# Designing a minibinder against janus-B

The target is the sex-regulated protein janus-B from Rhabditida.

Target sequence: MVSQVENVDLDPKGTFKYILIKVVDNQSKESKFIVRGYKRCGYHADILDEVMRTEQKRGLDLDFDCVGGGRIRHEPEKHELLVYGYSQGYGQADHQKSVDIIKTKYPGYNVTFSNEGY

Starting binder: QSPEQLRAFFQKIREIRAAMEARIEAASAAQGSEEEKEEARLRIVRQYLGLMLHYAREPGLEPYAEGFAQLLQ

Co-folded model of the target and the binder:
């Protein structure tokens, strides 16, 4: 069930807000963490709203818990992703965890984090 | 808070409530026991109230966040 949710979905270029989400399958109790970030989302909560609406269409019995946020700078020409900052509402994500997850989709990238900035 | 920020906030809350109601309708129409349907509906409510709470905690809307937090207790 959680395997049907993509681990990473990020805008292809630019600087945008991101969140780290814990996904729980309410039937099996299996869980994982996923990363989402979109320039179209003005608030971190917008990202969670979109993820919940997307997964509603799939009919899966999943729970989504935002465990922190920040920003991502995605420079595809340089194969670079920087994870940094925090969400005022959700707090700062464990950026190391986010980086580790992002690398599963971007294995040739230089993916780094900073706990500074906003 | 500016009047524009308050209008945008309440419009977003109305949209989230509508999405929640649609999910509750779908859960009520699904296959399963009445206990399973009630559990699904309660999970949906908790998730959407949590989302509304975090919108209320955005800069400039802190007083509304306290009211939302009380509703979740």

All structures and outcomes here are computed predictions, and none rests on a binding measurement.

## Candidate 1

Introduce Y55->N and E58->P, and predicted binding declines. In the starting binder, Y55 on helix 2 rests against target Y43, A45 and D46 and hydrogen-bonds to D46, while E58 also meets Y43. The variant cannot be placed reliably. Asparagine gives up the ring and proline can distort a helix, so either could be responsible.

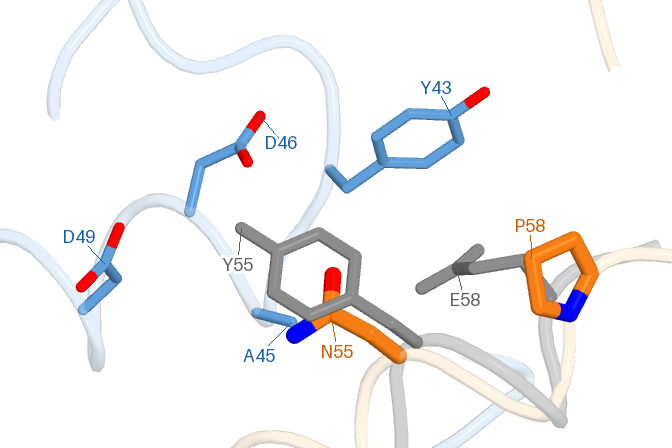
Y55->N and E58->P, overlaid on the earlier pose near target Y43, A45, D46 and D49, with old side chains gray, new ones orange and target residues blue. Here and below, any dashes link polar atoms that lie close in one sampled model; only those that persist from model to model count as bonds in the text.

## Candidate 2

With R43->E and L51->I, the prediction is a step back from the current lead. Binder R43 forms a salt bridge with target D61, and L51 sits against target A45, L48 and D49. No trustworthy pose emerges, but glutamate plausibly repels the aspartate, and isoleucine's branch near the backbone may fit less well.

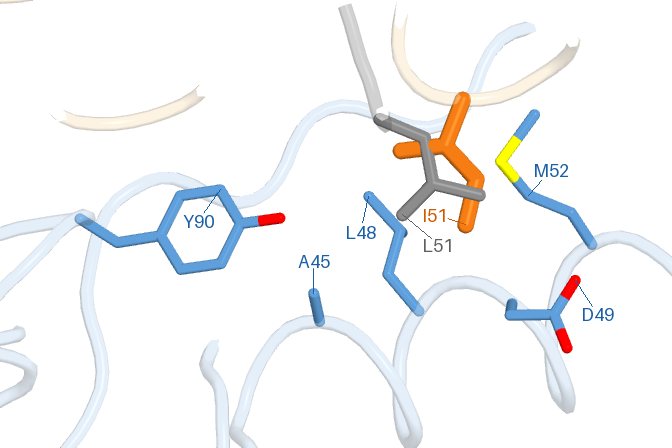
L51->I beside target A45, L48, D49, M52 and Y90.

## Candidate 3

Relative to the current lead, A19->Q with H54->A is predicted to favor complex formation. On helix 1, glutamine reaches target R53, which alanine only grazes. On helix 2, A54 keeps histidine's contact with target Y90 but not G89, and binder R43 shifts its salt bridge from target D61 to D63. Longer reach at 19 or less crowding at 54 could explain the gain, and both substitutions carry forward.

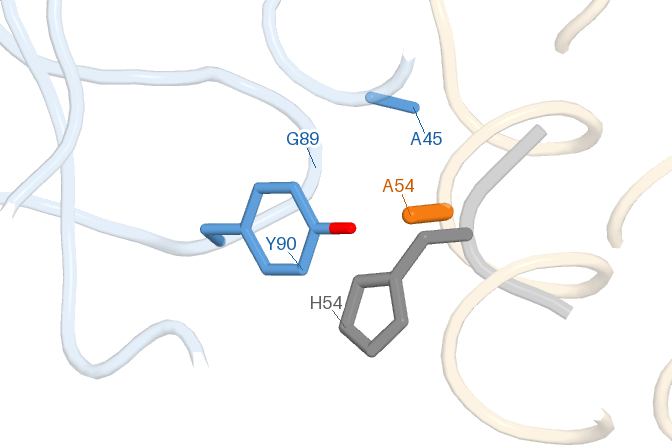
H54->A beside target A45, G89 and Y90.

## Candidate 4

Make A30->R and P59->T, and predicted binding improves greatly. Neither residue at binder position 30 holds a steady contact. P59 lies against target Q88, whereas T59 meets target Y43. Nearby, binder E58 gains a hydrogen bond to target H44, and A54 reaches target G89. Removing proline may let this end of helix 2 settle against the target's loops, though its effect is not isolated. This pair joins the current lead.

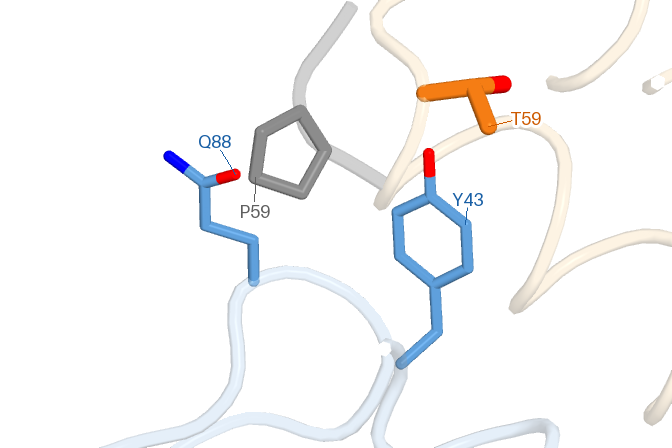
P59->T beside target Y43 and Q88.

## Candidate 5

The candidate with Q47->H and L51->V falls far behind the current lead in predicted binding. Binder Q47 contacts target M52 and D63 and hydrogen-bonds to the backbone of F64. The new complex is too uncertain to interpret, but histidine is more rigid than glutamine, and valine may be too short to fill leucine's place.

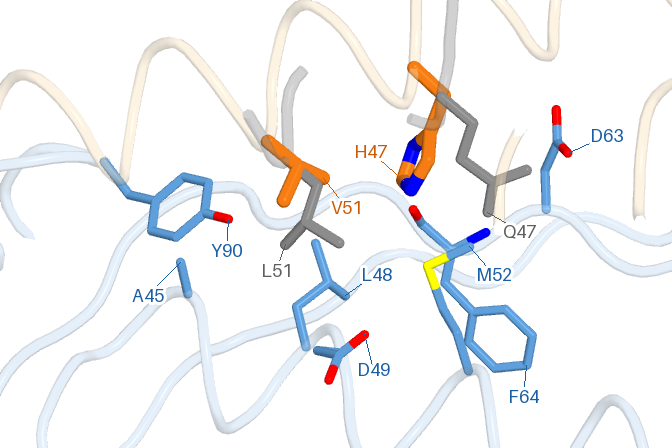
Q47->H and L51->V near target A45, L48, D49, M52, D63 and F64.

## Candidate 6

Together, R23->Y and Y48->K are expected to disfavor the complex. Binder Y23 keeps arginine's contact with target Q56 and hydrogen-bonds to it, but K48 abandons target M52. Binder Q19 also loses contacts with target R53 and Q56, and Q47 its bond to the F64 backbone. Lysine is probably a poor replacement for a ring lying against methionine.

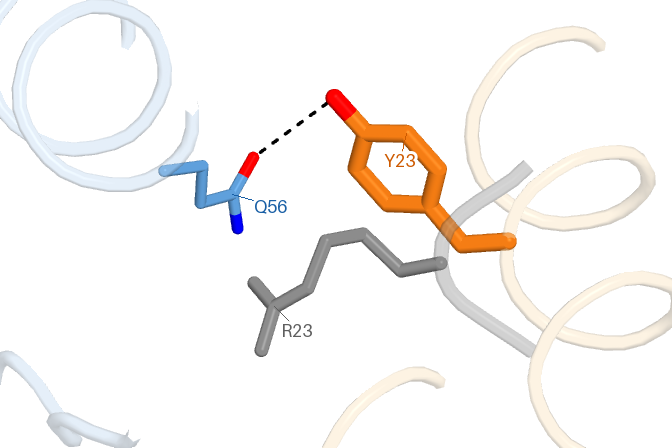
R23->Y beside target Q56.

## Candidate 7

Introduce Q47->D and R57->F, and modelled binding drops sharply. Binder D47 gives up glutamine's contacts and puts a negative charge near target D63, a likely source of repulsion. F57 only brushes target Q88 and G89, where arginine rests against G89. A new salt bridge from binder R46 to target D63 does not compensate.

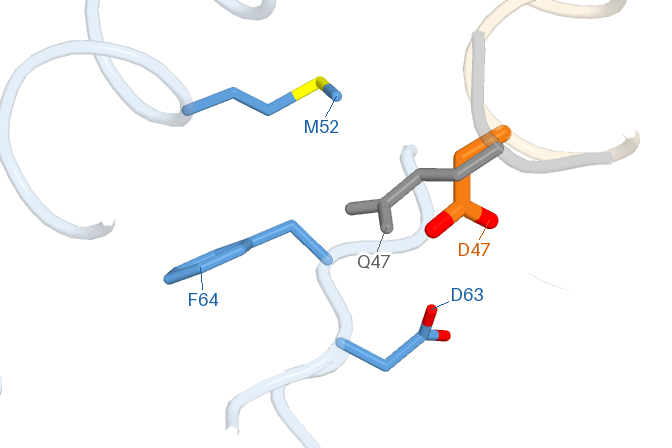
Q47->D beside target M52, D63 and F64.

## Candidate 8

For Y48->R with L51->Q, the prediction is a large regression. The binder has no dependable placement, so the new contacts are unknown. Both substitutions put strongly polar groups where tyrosine and leucine cover target M52, A45 and L48, which probably weakens the hydrophobic center of the interface.

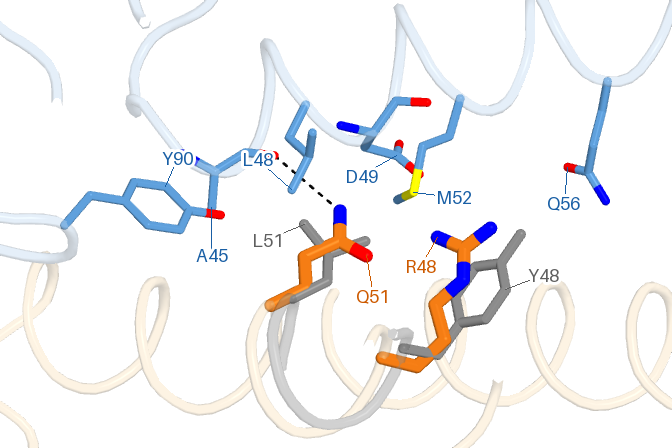
Y48->R and L51->Q near target A45, L48, D49, M52, Q56 and Y90.

## Candidate 9

Compared with the current lead, K12->N and Y55->H strongly disfavor the modelled complex. Binder position 12 is marginal with either residue. H55 stays against target A45 and D46, but loses Y43 and hydrogen-bonds to D49 instead of D46. Binder A54 and R57 both leave target G89. Helix 1 gains salt bridges, yet the shorter ring seems to anchor helix 2 less well.

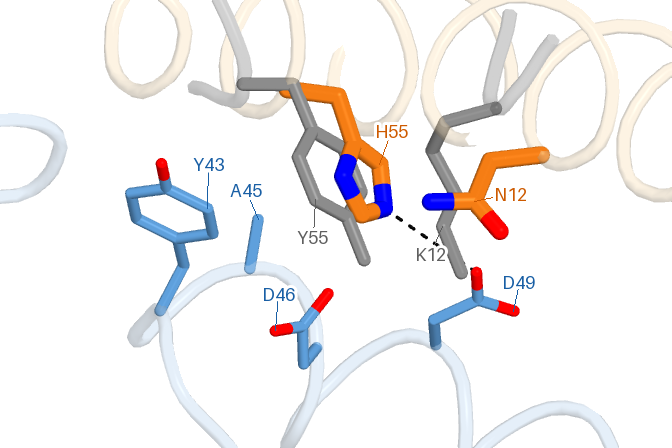
Y55->H and K12->N, with target Y43, A45, D46 and D49.

## Candidate 10

Bring in G32->S and Q47->M, and predicted binding improves. Binder position 32 lies in a loop and has no lasting target contact either way. M47 trades glutamine's backbone hydrogen bond for packing against target F64, while keeping M52 and D63. A flexible, nonpolar chain plausibly suits this methionine and phenylalanine patch, although serine may contribute indirectly. Binder R30 now also lies against target D61. Both substitutions are kept.

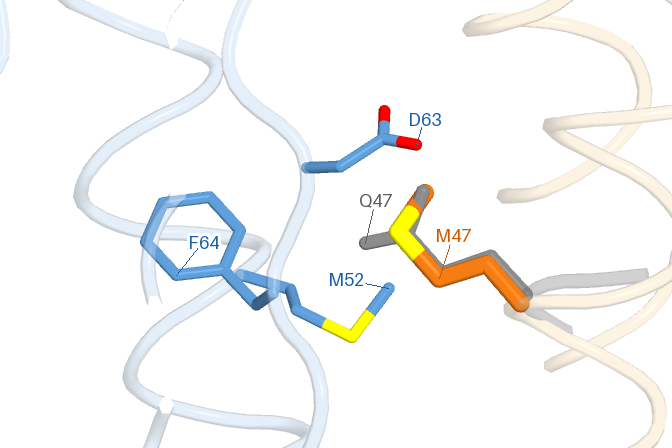
Q47->M beside target M52, D63 and F64.

## Candidate 11

L51->R with R57->A is predicted to bind far less well than the current lead. Binder R51 forms a salt bridge with target D49 and meets L48 and M52, but loses A45, while A57 scarcely reaches target G89. On helix 1, Q19, R23 and R30 lose their packing against target R53, Q56 and D61. The added charge pair may not repay the cost of fitting arginine into leucine's space.

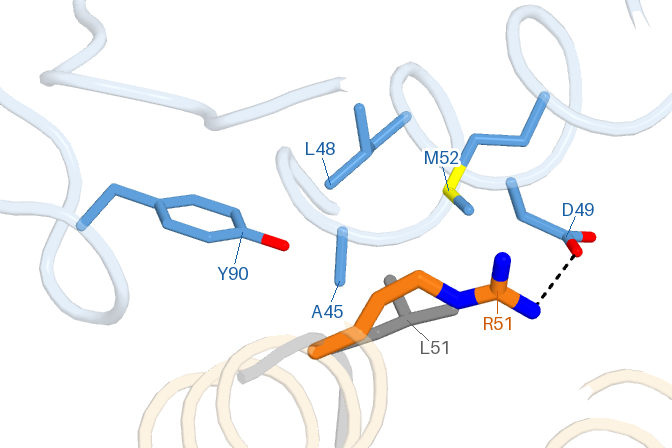
L51->R beside target A45, L48, D49, M52 and Y90.

## Candidate 12

R43->H and Y48->Q are expected to weigh heavily against complex formation. Binder R43 hydrogen-bonds to target N26 and forms a salt bridge with D63, whereas histidine manages just a hydrogen bond to D63. Q48 hardly reaches target M52, and binder R30 and M47 let go of target D61 and F64. Charge pairing and nonpolar cover are lost together, so either may matter.

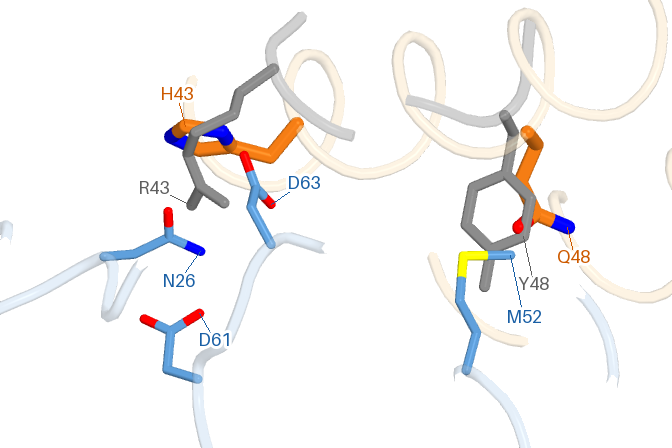
R43->H and Y48->Q near target N26, M52, D61 and D63.

## Candidate 13

Introduce E15->D and Y48->W, and predicted binding declines steeply. Binder E15 only skims target R53, while D15 forms a salt bridge with it but comes close to the like-charged target D49. Tryptophan contacts target M52 just as tyrosine does. Repulsion or excess bulk is possible, but the contacts do not explain so large a loss.

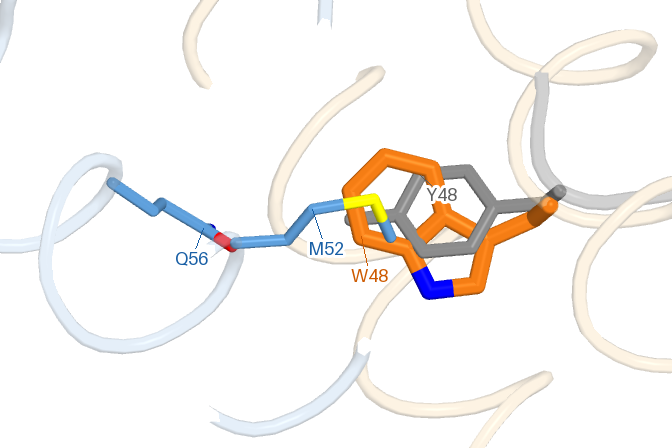
Y48->W beside target M52 and Q56.

## Candidate 14

With Q19->L and Y55->W, the model shows a large setback from the current lead. Binder L19 still lies against target R53. W55 retains only target A45, losing Y43 and the hydrogen bonds to D46. With histidine also in a losing candidate, this site seems to want tyrosine's particular shape and hydrogen bonding more than just an aromatic ring.

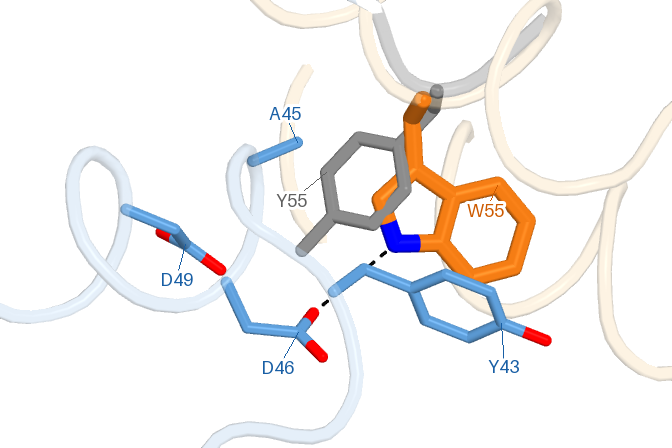
Y55->W beside target Y43, A45, D46 and D49.

## Candidate 15

Against the current lead, A54->G with Y55->T is predicted to disfavor binding. Binder G54 makes only glancing contact with target G89 and Y90, where alanine sits firmly. T55 likewise just brushes target A45 and Y90, with no hydrogen bonds to D46. The smaller residues probably leave a gap, and glycine may also loosen the helix.

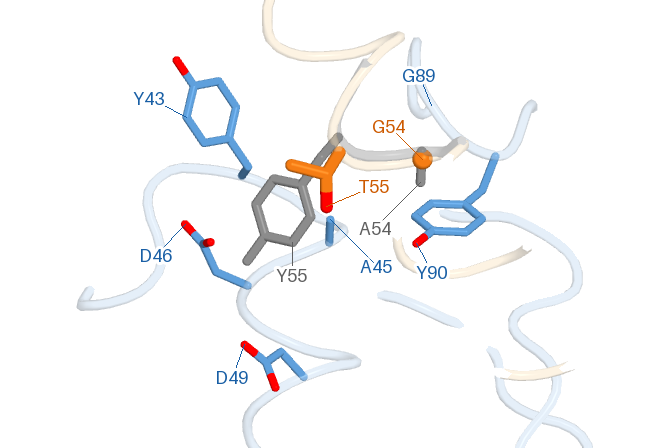
A54->G and Y55->T near target Y43, A45, D46, G89 and Y90.

## Candidate 16

Substitute A54->Q and E58->R, and computed binding falls a long way. In the current lead, binder E58 nestles among target Y43, H44, Q88 and G89, hydrogen-bonding to H44 and to the backbone of H44 and A45. The variant's position is unresolved. Arginine presumably cannot accept those hydrogen bonds, and glutamine may crowd alanine's site.

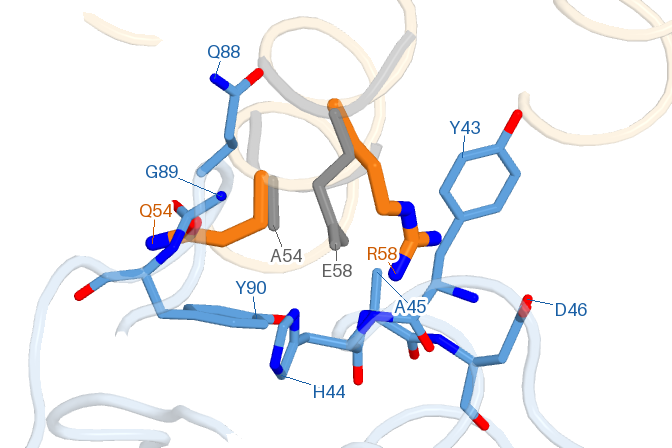
A54->Q and E58->R, overlaid on the earlier pose near target Y43, H44, A45, Q88, G89 and Y90.

## Candidate 17

R23->K with R43->S gives a predicted regression from the current lead. Binder K23 hydrogen-bonds to the backbone of target L62 instead of engaging Q56. S43 hydrogen-bonds to target D63 but loses the salt bridge and N26. Arginine's reach and ability to make several bonds probably help at these sites.

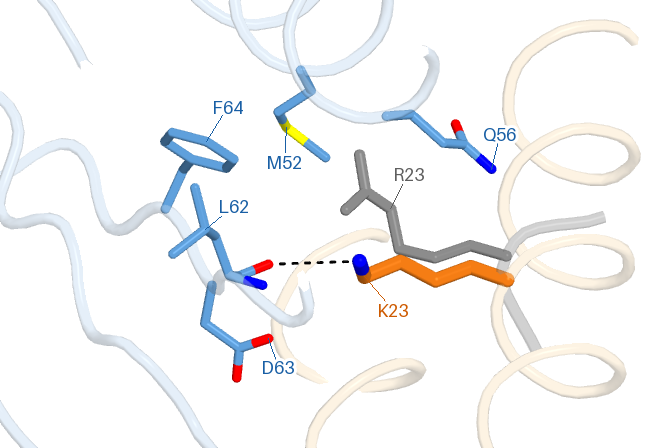
R23->K near target M52, Q56, L62, D63 and F64.

## What the target wants

The best design is candidate 10, predicted to bind far better than the start, with a confidently modelled interface. It carries A19->Q, A30->R, G32->S, Q47->M, H54->A and P59->T.

Final binder: QSPEQLRAFFQKIREIRAQMEARIEAASARQSSEEEKEEARLRIVRMYLGLMLAYARETGLEPYAEGFAQLLQ

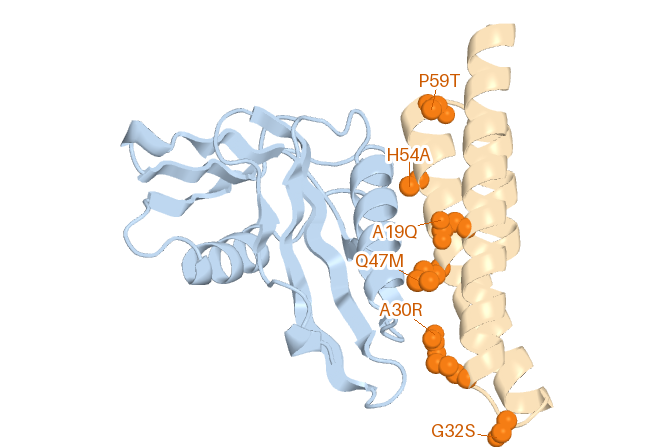
The final complex, with the target pale blue, the binder pale orange and side chains that differ from the start as orange spheres.

Because substitutions come in pairs, each positional preference is an inference. The predictions favor a hydrophobic center on binder helix 2: M47 against target M52 and F64, Y48 against target M52, and L51 against target A45 and L48.

Toward the end of that helix, they favor a small alanine at 54 against target G89 and Y90, tyrosine at 55 bonding to target D46, and glutamate at 58 bonding around target H44. Binder R57 meets target G89, and T59 meets target Y43. At the other edge, binder R30 and R43 pair with target D61 and D63, while Q19 and R23 on helix 1 engage target R53 and Q56.

The predictions argue against acidic residues facing target D61 and D63, charged replacements in the hydrophobic center, proline at binder 58 or 59, and replacing binder Y48, L51 or Y55, even with similar residues. Extra salt bridges appear in several losing candidates and seem a poor trade for close packing along helix 2.